User: The target is a DUF5348 domain-containing protein from Eubacteriales, and the starting design is a 76-residue minibinder. How does it sit?

Target: MIRKGYLAYNHRYSRYEIVFSTDETYMLHCGDCFSIYDTDSGHYVPTRIEYDTNWYLIGTSLKTGALVKINM

Starting design: QQQQEEEEEEEKEFEKAIQALLAQAKLISPELLEAVELARQTEKLSPEEKKAAIRAFSYIIRRAKEAIEEKKKKKQ

Predicted starting complex, target first:
Amino acid sequence: MIRKGYLAYNHRYSRYEIVFSTDETYMLHCGDCFSIYDTDSGHYVPTRIEYDTNWYLIGTSLKTGALVKINM
Amino acid sequence: QQQQEEEEEEEKEFEKAIQALLAQAKLISPELLEAVELARQTEKLSPEEKKAAIRAFSYIIRRAKEAIEEKKKKKQ
């Protein structure tokens, strides 16, 4: 099932999460794959989240507020 | 089917909600303000997606406020 949500940093757990609603989130782990909406192209671009000194995404910028979708 | 009046009302509600979120984010951090501005840049979203964005950003801002309150309370 594919779900849309927004990336946010959760300072309590020092991790990024996908926020689906006011009471539903998914805490991200290294290697989790999802697609991020690129506002310039108007397309979702596949990516993966990793951690090395800091959290980062493969091939794109990691930003709170970015629109994403994940298959779960 | 034309719903000019309904479209205007939905745009007013979205704009009102976004302005409230911007005001709150501005008080919290520049990074959060940029996050809410990003939501505005995706205004090509459907009405349902706009509502979901507002709910998600309201949650994100509330949690950021709670984090700040936790830091303040550590001295108490």
């Amino acid at each position: 099932m594919i779900r849309k949500g927004y990336l946010a940093y959760n300072h309590r757990y020092s991790r990024y999460e996908i926020v689906f609603s006011t009471d539903e989130t998914y805490m991200l782990h290294c290697g989790d794959c999802f697609s991020i909406y690129d506002t310039d192209s108007g397309h979702y671009v596949p990516t993966r989240i990793e951690y090395d000194t800091n959290w980062y995404l493969i091939g794109t910028s990691l930003k709170t507020g970015a629109l994403v979708k994940i298959n779960m | 089917q034309q719903q000019q009046e309904e479209e205007e009302e939905e745009e007013k509600e979205f704009e009102k909600a976004i302005q409230a979120l911007l005001a709150q984010a501005k008080l919290i951090s520049p990074e959060l303000l940029e996050a809410v501005e990003l939501a505005r840049q995706t205004e090509k979203l459907s009405p349902e997606e706009k509502k979901a964005a507002i709910r998600a950003f309201s949650y994100i801002i509330r949690r950021a406020k709670e984090a700040i309150e936790e830091k303040k309370k550590k001295k108490q």

Reply: Mostly on its third helix. Binder Ala53 and Phe57 rest against target Tyr6, while binder Ala56, Tyr59 and Ile60 gather around target Val19. On either side, binder Glu49 and Arg63 form salt bridges with target Lys4 and Glu17. From the second helix, Ala35 and Leu38 meet target Thr64 and Gly65. All structures and binding effects here are computed, not measured.

User: What happens with Ala35 to Arg and Thr42 to Ala in the binder?

Reply: Predicted affinity falls sharply. Ala35 lies against target Thr64, and loop residue Thr42 against target Tyr37. The new design has no reliable pose. Arginine may crowd the interface, but either swap could be responsible.

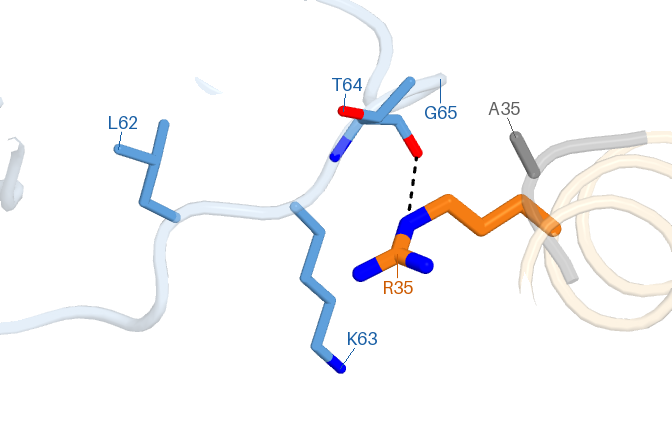
Ala35 to Arg near target Thr64 and Gly65, with the old side chain gray, the new one orange and target residues blue. The close-ups each come from a single predicted structure, whose polar contacts are dashed; a bond that most other predictions lack is treated as absent in the text.

User: And Glu49 to Asp?

Reply: It ranks about level with the start, which remains the current lead. The shorter acid still pairs with target Lys4, so either length seems to serve.

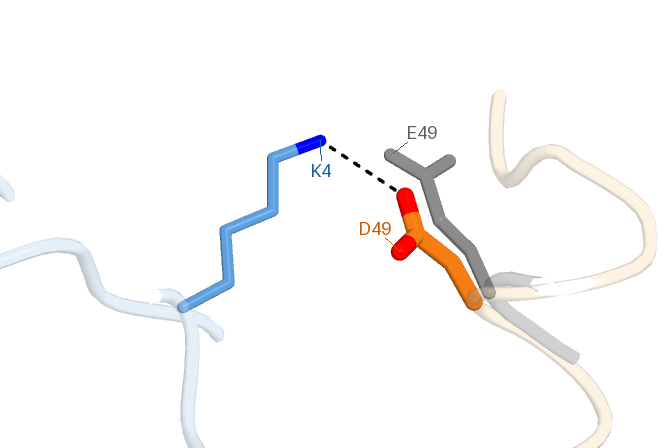
Glu49 to Asp beside target Lys4.

User: What about Ala53 to Tyr?

Reply: That swap is predicted to diminish binding. Alanine's methyl group fits against target Tyr6, where another ring may lack room, though the new pose is too uncertain to confirm that.

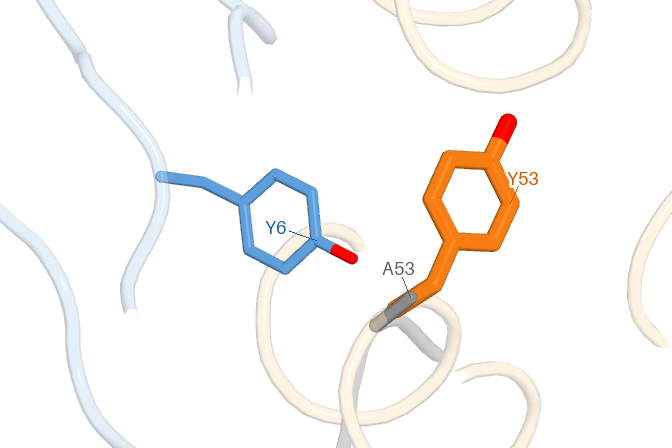
Ala53 to Tyr, overlaid on the earlier pose beside target Tyr6.

User: And Ala53 to Glu?

Reply: It also scores below the start, without a dependable placement. Aromatic and acidic replacements both lose, suggesting that the space beside target Tyr6 suits something small.

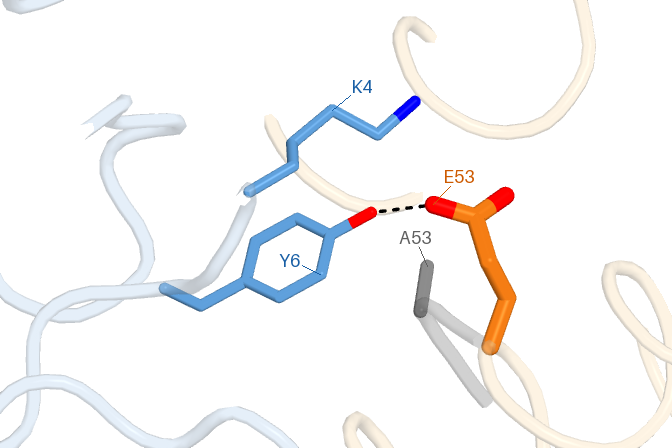
Ala53 to Glu near target Lys4 and Tyr6.

User: How about Glu49 to Trp, Ile60 to Trp and Arg63 to Ala?

Reply: The calculation strongly disfavors this design. It removes the charges that pair with target Lys4 and Glu17, and puts a bulky ring where isoleucine meets target Ala8 and Val19. No trustworthy pose emerges, and the effects cannot be separated.

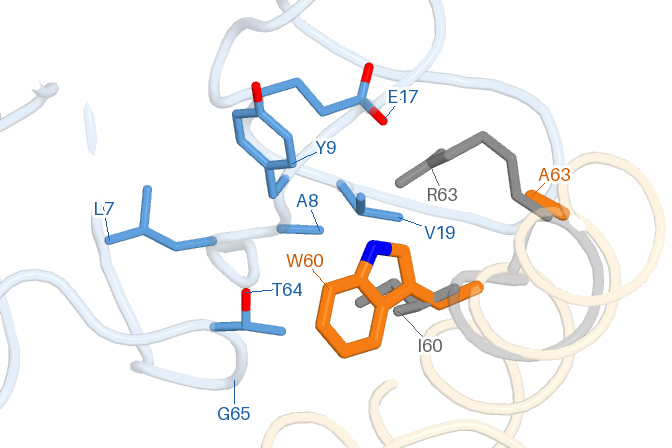
Ile60 to Trp and Arg63 to Ala, overlaid on the earlier pose near target Ala8, Glu17 and Val19.

User: Tyr59 to Met with Ile60 to Val?

Reply: The pair ranks lower than the start. Tyr59 covers target Val19, Thr22 and Thr25, and Ile60 also leans on that valine. Smaller side chains may cover this patch less well, but their placement is unresolved.

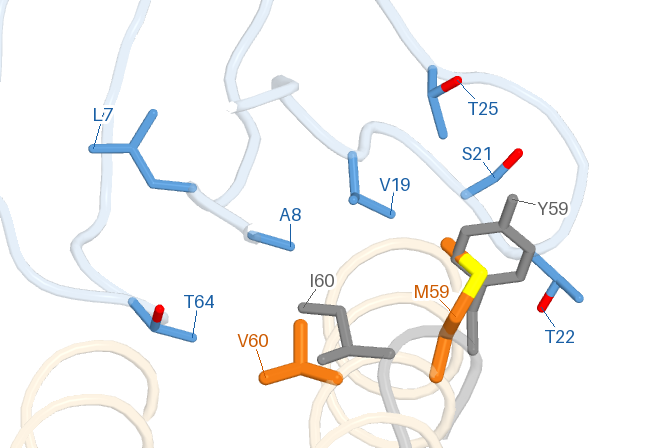
Tyr59 to Met and Ile60 to Val near target Ala8, Val19, Thr22 and Thr25.

User: What does Ala35 to Asn do?

Reply: Predicted affinity falls. The pose is uncertain, but a larger, polar amide may fit poorly where alanine touches target Thr64.

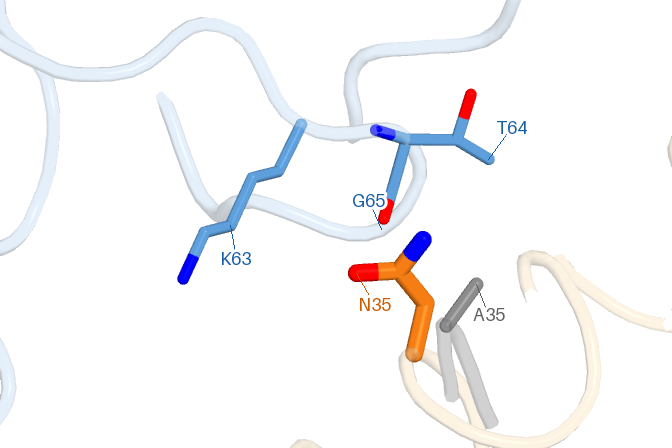
Ala35 to Asn, overlaid on the earlier pose near target Lys63, Thr64 and Gly65.

User: And Ala35 to Glu with Arg62 to Tyr?

Reply: This design scores far below the start and cannot be placed reliably. Arg62, on the third helix, only grazes target Thr22 beforehand. Crowding between position 35 and target Thr64 is again plausible, although the tyrosine may contribute.

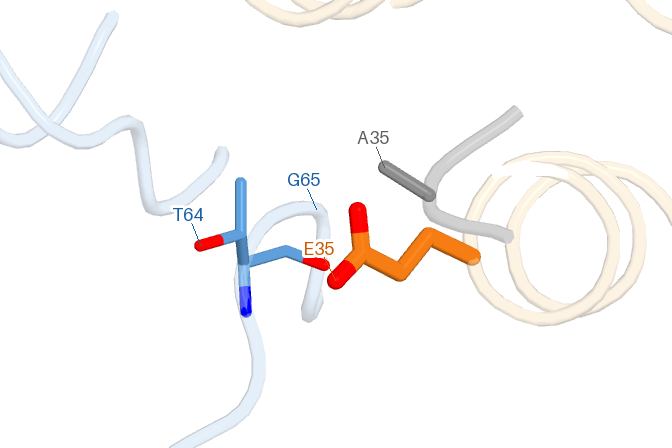
Ala35 to Glu beside target Thr64 and Gly65.

User: What about Lys12 to Arg, Arg55 to Gln and Ala64 to Glu?

Reply: Predicted affinity rises greatly, making this the current lead. On the third helix, Glu64 hydrogen-bonds to target His11, where alanine has no lasting contact. Gln55 skims target Ser21 and Thr22, much as arginine skims the latter, and position 12 in the first helix stays unengaged. Binder Glu31 also settles against target Lys63 and Thr64, bonding to the threonine's backbone. The new hydrogen bonds may explain the gain, but no swap is isolated. All three carry forward.

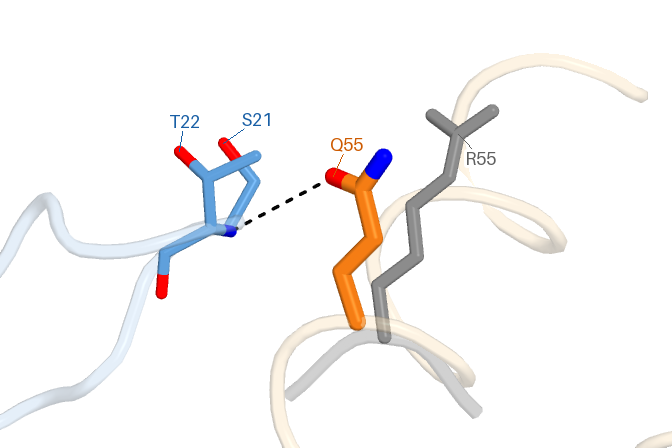
Arg55 to Gln near target Ser21 and Thr22.

User: How does Leu38 to Thr fare?

Reply: It is predicted to boost binding and joins the current lead. Leu38, by now resting on target Thr39, gives way to a smaller, polar residue that only brushes it. Binder Glu31 and Tyr59 lose their packing with target Thr64 and Thr25, respectively, so the contacts don't explain the gain.

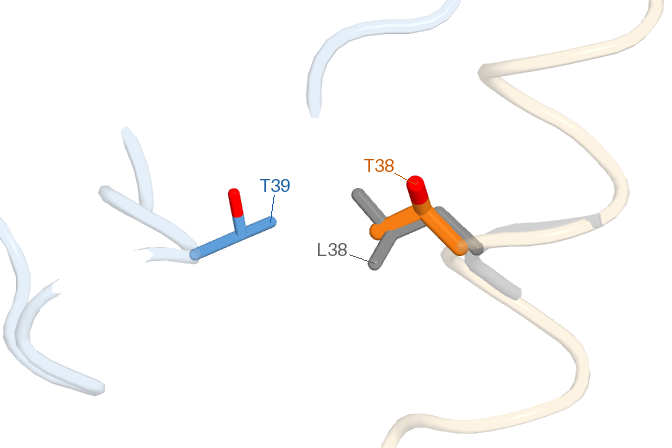
Leu38 to Thr beside target Thr39.

User: Leu33 to Val?

Reply: Predicted affinity is essentially unchanged, so leucine stays. Neither residue at this second-helix position consistently reaches the target, although binder Thr38 gains closer contact with target Thr39.

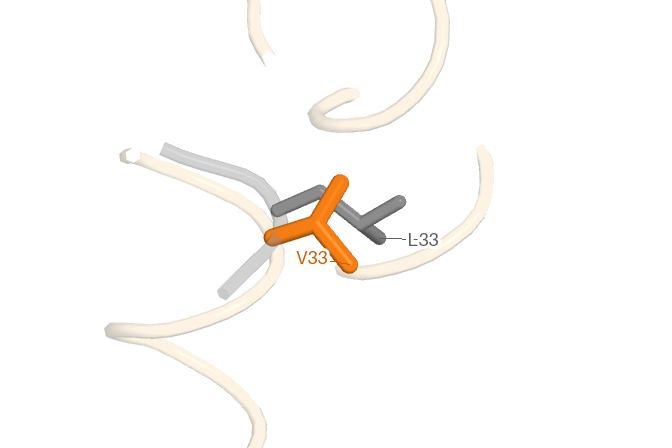
Leu33 to Val, with no target residue near enough to draw.

User: What about Ala67 to Met?

Reply: It ranks lower than the current lead. Both side chains reach target His11 from the third helix, but binder loop residue Lys44 loses its hydrogen bond to the backbone of target Gly42. The added bulk may shift the binder.

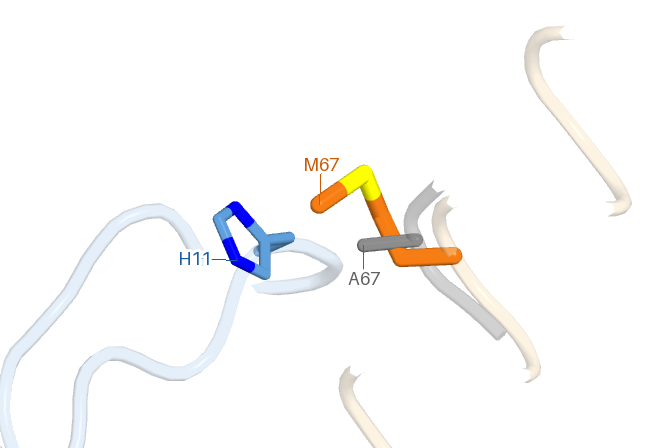
Ala67 to Met beside target His11.

User: And Glu49 to Tyr?

Reply: The swap is disfavored by the calculation. Tyrosine still lies against target Lys4 but cannot form the salt bridge, and binder Lys44 again lets go of target Gly42. Since aspartate is tolerated here, negative charge seems to matter.

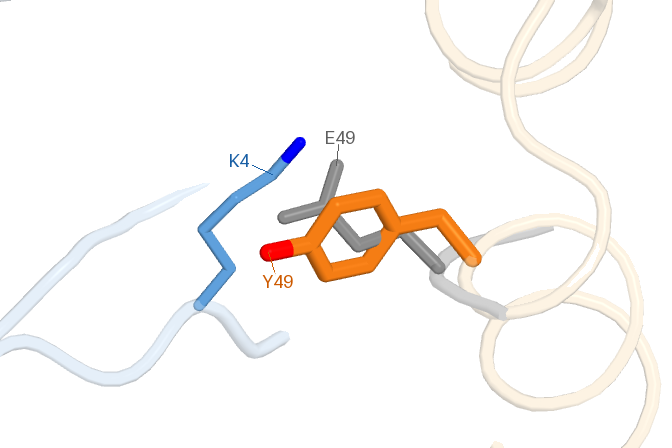
Glu49 to Tyr beside target Lys4.

User: Ala53 to Gly together with Tyr59 to Arg?

Reply: Predicted affinity falls steeply. Glycine hardly reaches target Tyr6, which alanine sits against. Arg59 keeps tyrosine's contact with target Val19, adds target Thr25 and bonds to the backbone of target Thr22, but binder Ile60 loses that valine. Thinner hydrophobic packing, from either swap or both, is a likely cause.

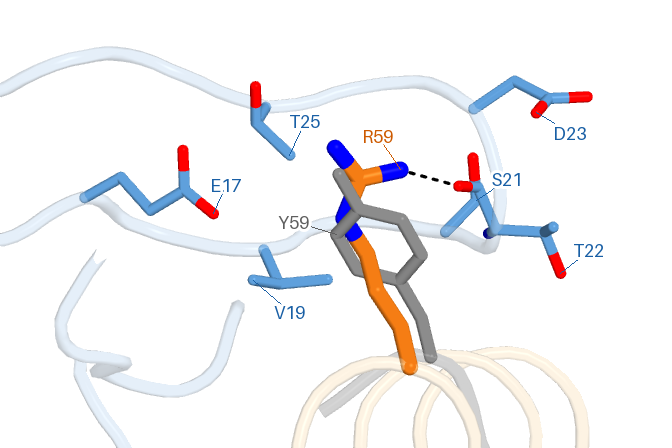
Tyr59 to Arg near target Val19, Thr22 and Thr25.

User: What do Glu5 to Leu and Ala35 to Gly do?

Reply: This design scores above the current lead and replaces it. Position 5, in the first helix, has no stable target contact either way. Gly35 touches target Gly65 more lightly than alanine does, yet its neighbors gain: binder Glu31 and Thr38 nestle against target Thr64 and Tyr37, and binder Glu34 forms a salt bridge with target Lys63. Removing the methyl may let the second helix settle closer, though the leucine could also contribute.

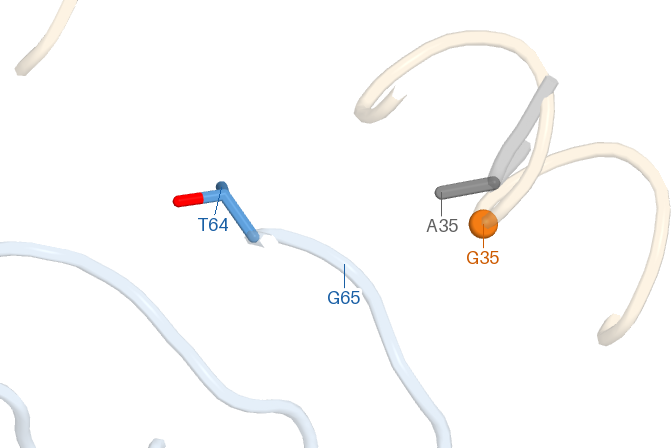
Ala35 to Gly beside target Thr64 and Gly65.

User: How about Ala39 to Phe?

Reply: It is predicted to diminish binding. Either residue meets target Tyr6 from the second helix, but the backbone of binder Lys44 loses its hydrogen bond to target Lys4. Perhaps the ring displaces the adjoining loop.

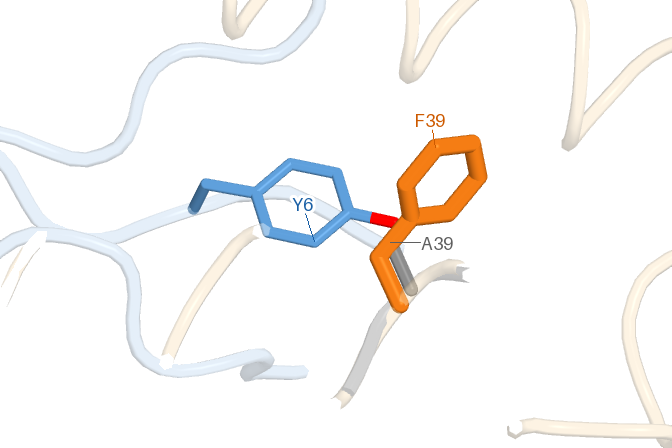
Ala39 to Phe beside target Tyr6.

User: Thr42 to Asp, Ile54 to Val and Arg63 to Ser?

Reply: The design roughly ties with the current lead, which stays. Position 42 loses its faint touch on target Tyr37 and Leu67, and third-helix position 54 remains unengaged. Ser63 gives up arginine's salt bridge to target Glu17, backbone bond to target Tyr9 and contact with target Asn10. Binder Tyr59 now hydrogen-bonds to that glutamate, possibly compensating, while binder Ala39 and Lys44 lose links to target Tyr6 and Lys4.

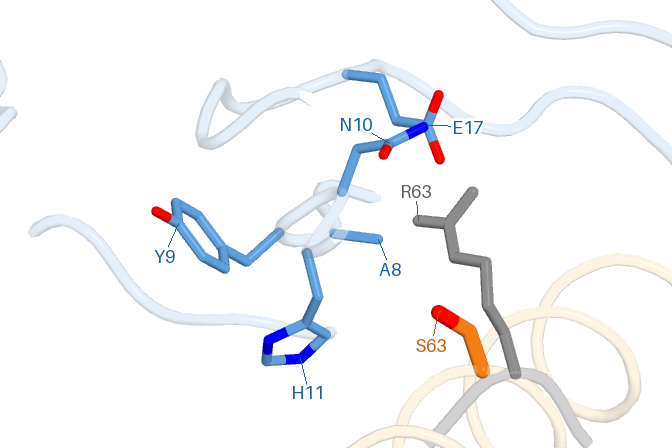
Arg63 to Ser near target Tyr9, Asn10, His11 and Glu17.

User: And Glu7 to Asp with Arg63 to Ser?

Reply: Predicted affinity holds about steady, and neither swap is kept. Position 7, in the first helix, makes no lasting contact, and serine only grazes target Tyr9 and His11. Binder Tyr59 leaves target Thr22 and Asp23 for target Glu17 and Thr25, which may again offset the missing arginine.

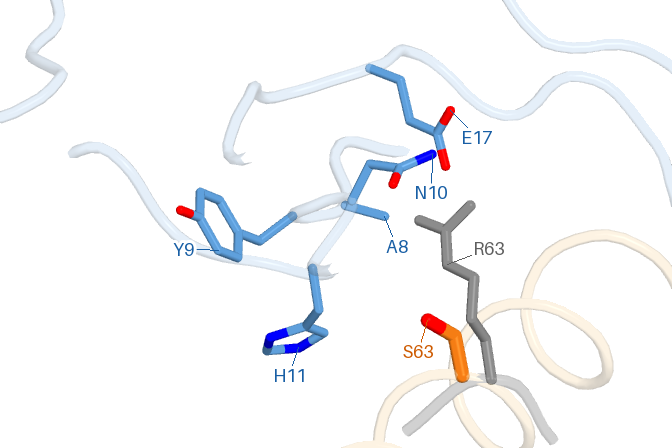
Arg63 to Ser alongside target Ala8, Tyr9, Asn10, His11 and Glu17.

User: Which design ranks highest overall?

Reply: The one carrying Glu5 to Leu, Lys12 to Arg, Ala35 to Gly, Leu38 to Thr, Arg55 to Gln and Ala64 to Glu. It scores far above the start, with a confidently predicted interface.

Final design: QQQQLEEEEEEREFEKAIQALLAQAKLISPELLEGVETARQTEKLSPEEKKAAIQAFSYIIRREKEAIEEKKKKKQ

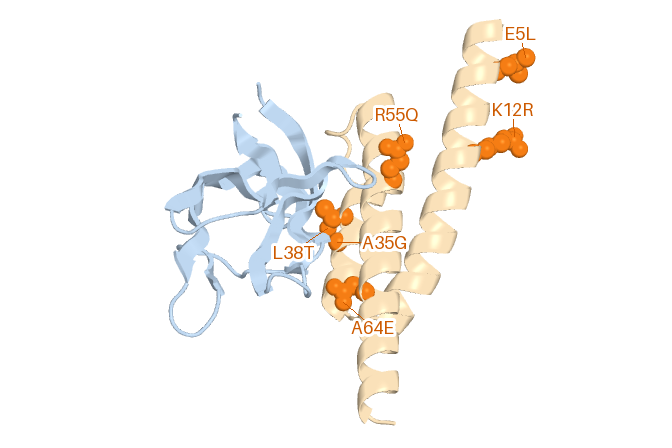
The final complex, with the target pale blue, the binder pale orange and side chains that differ from the start as orange spheres.

User: What does this target want from a binder?

Reply: The predictions favor a helix with a close-fitting hydrophobic face across the target's strands. Binder Ala53, Ala56, Phe57, Tyr59 and Ile60 cover target Tyr6, Ala8 and Val19. Polar partners flank them: an acid at binder position 49 for target Lys4, and Glu64 for target His11, although Glu64 arrives with other swaps. Binder Arg63 pairs with target Glu17 but appears replaceable by serine.

On the second helix, the predictions favor threonine at 38 and very little bulk at 35, with binder Glu31 and Glu34 engaging target Thr64 and Lys63. They disfavor the larger residues tried at binder positions 35, 39, 53 and 67, loss of the charge at 49, and combinations that thin the packing around target Tyr6 and Val19.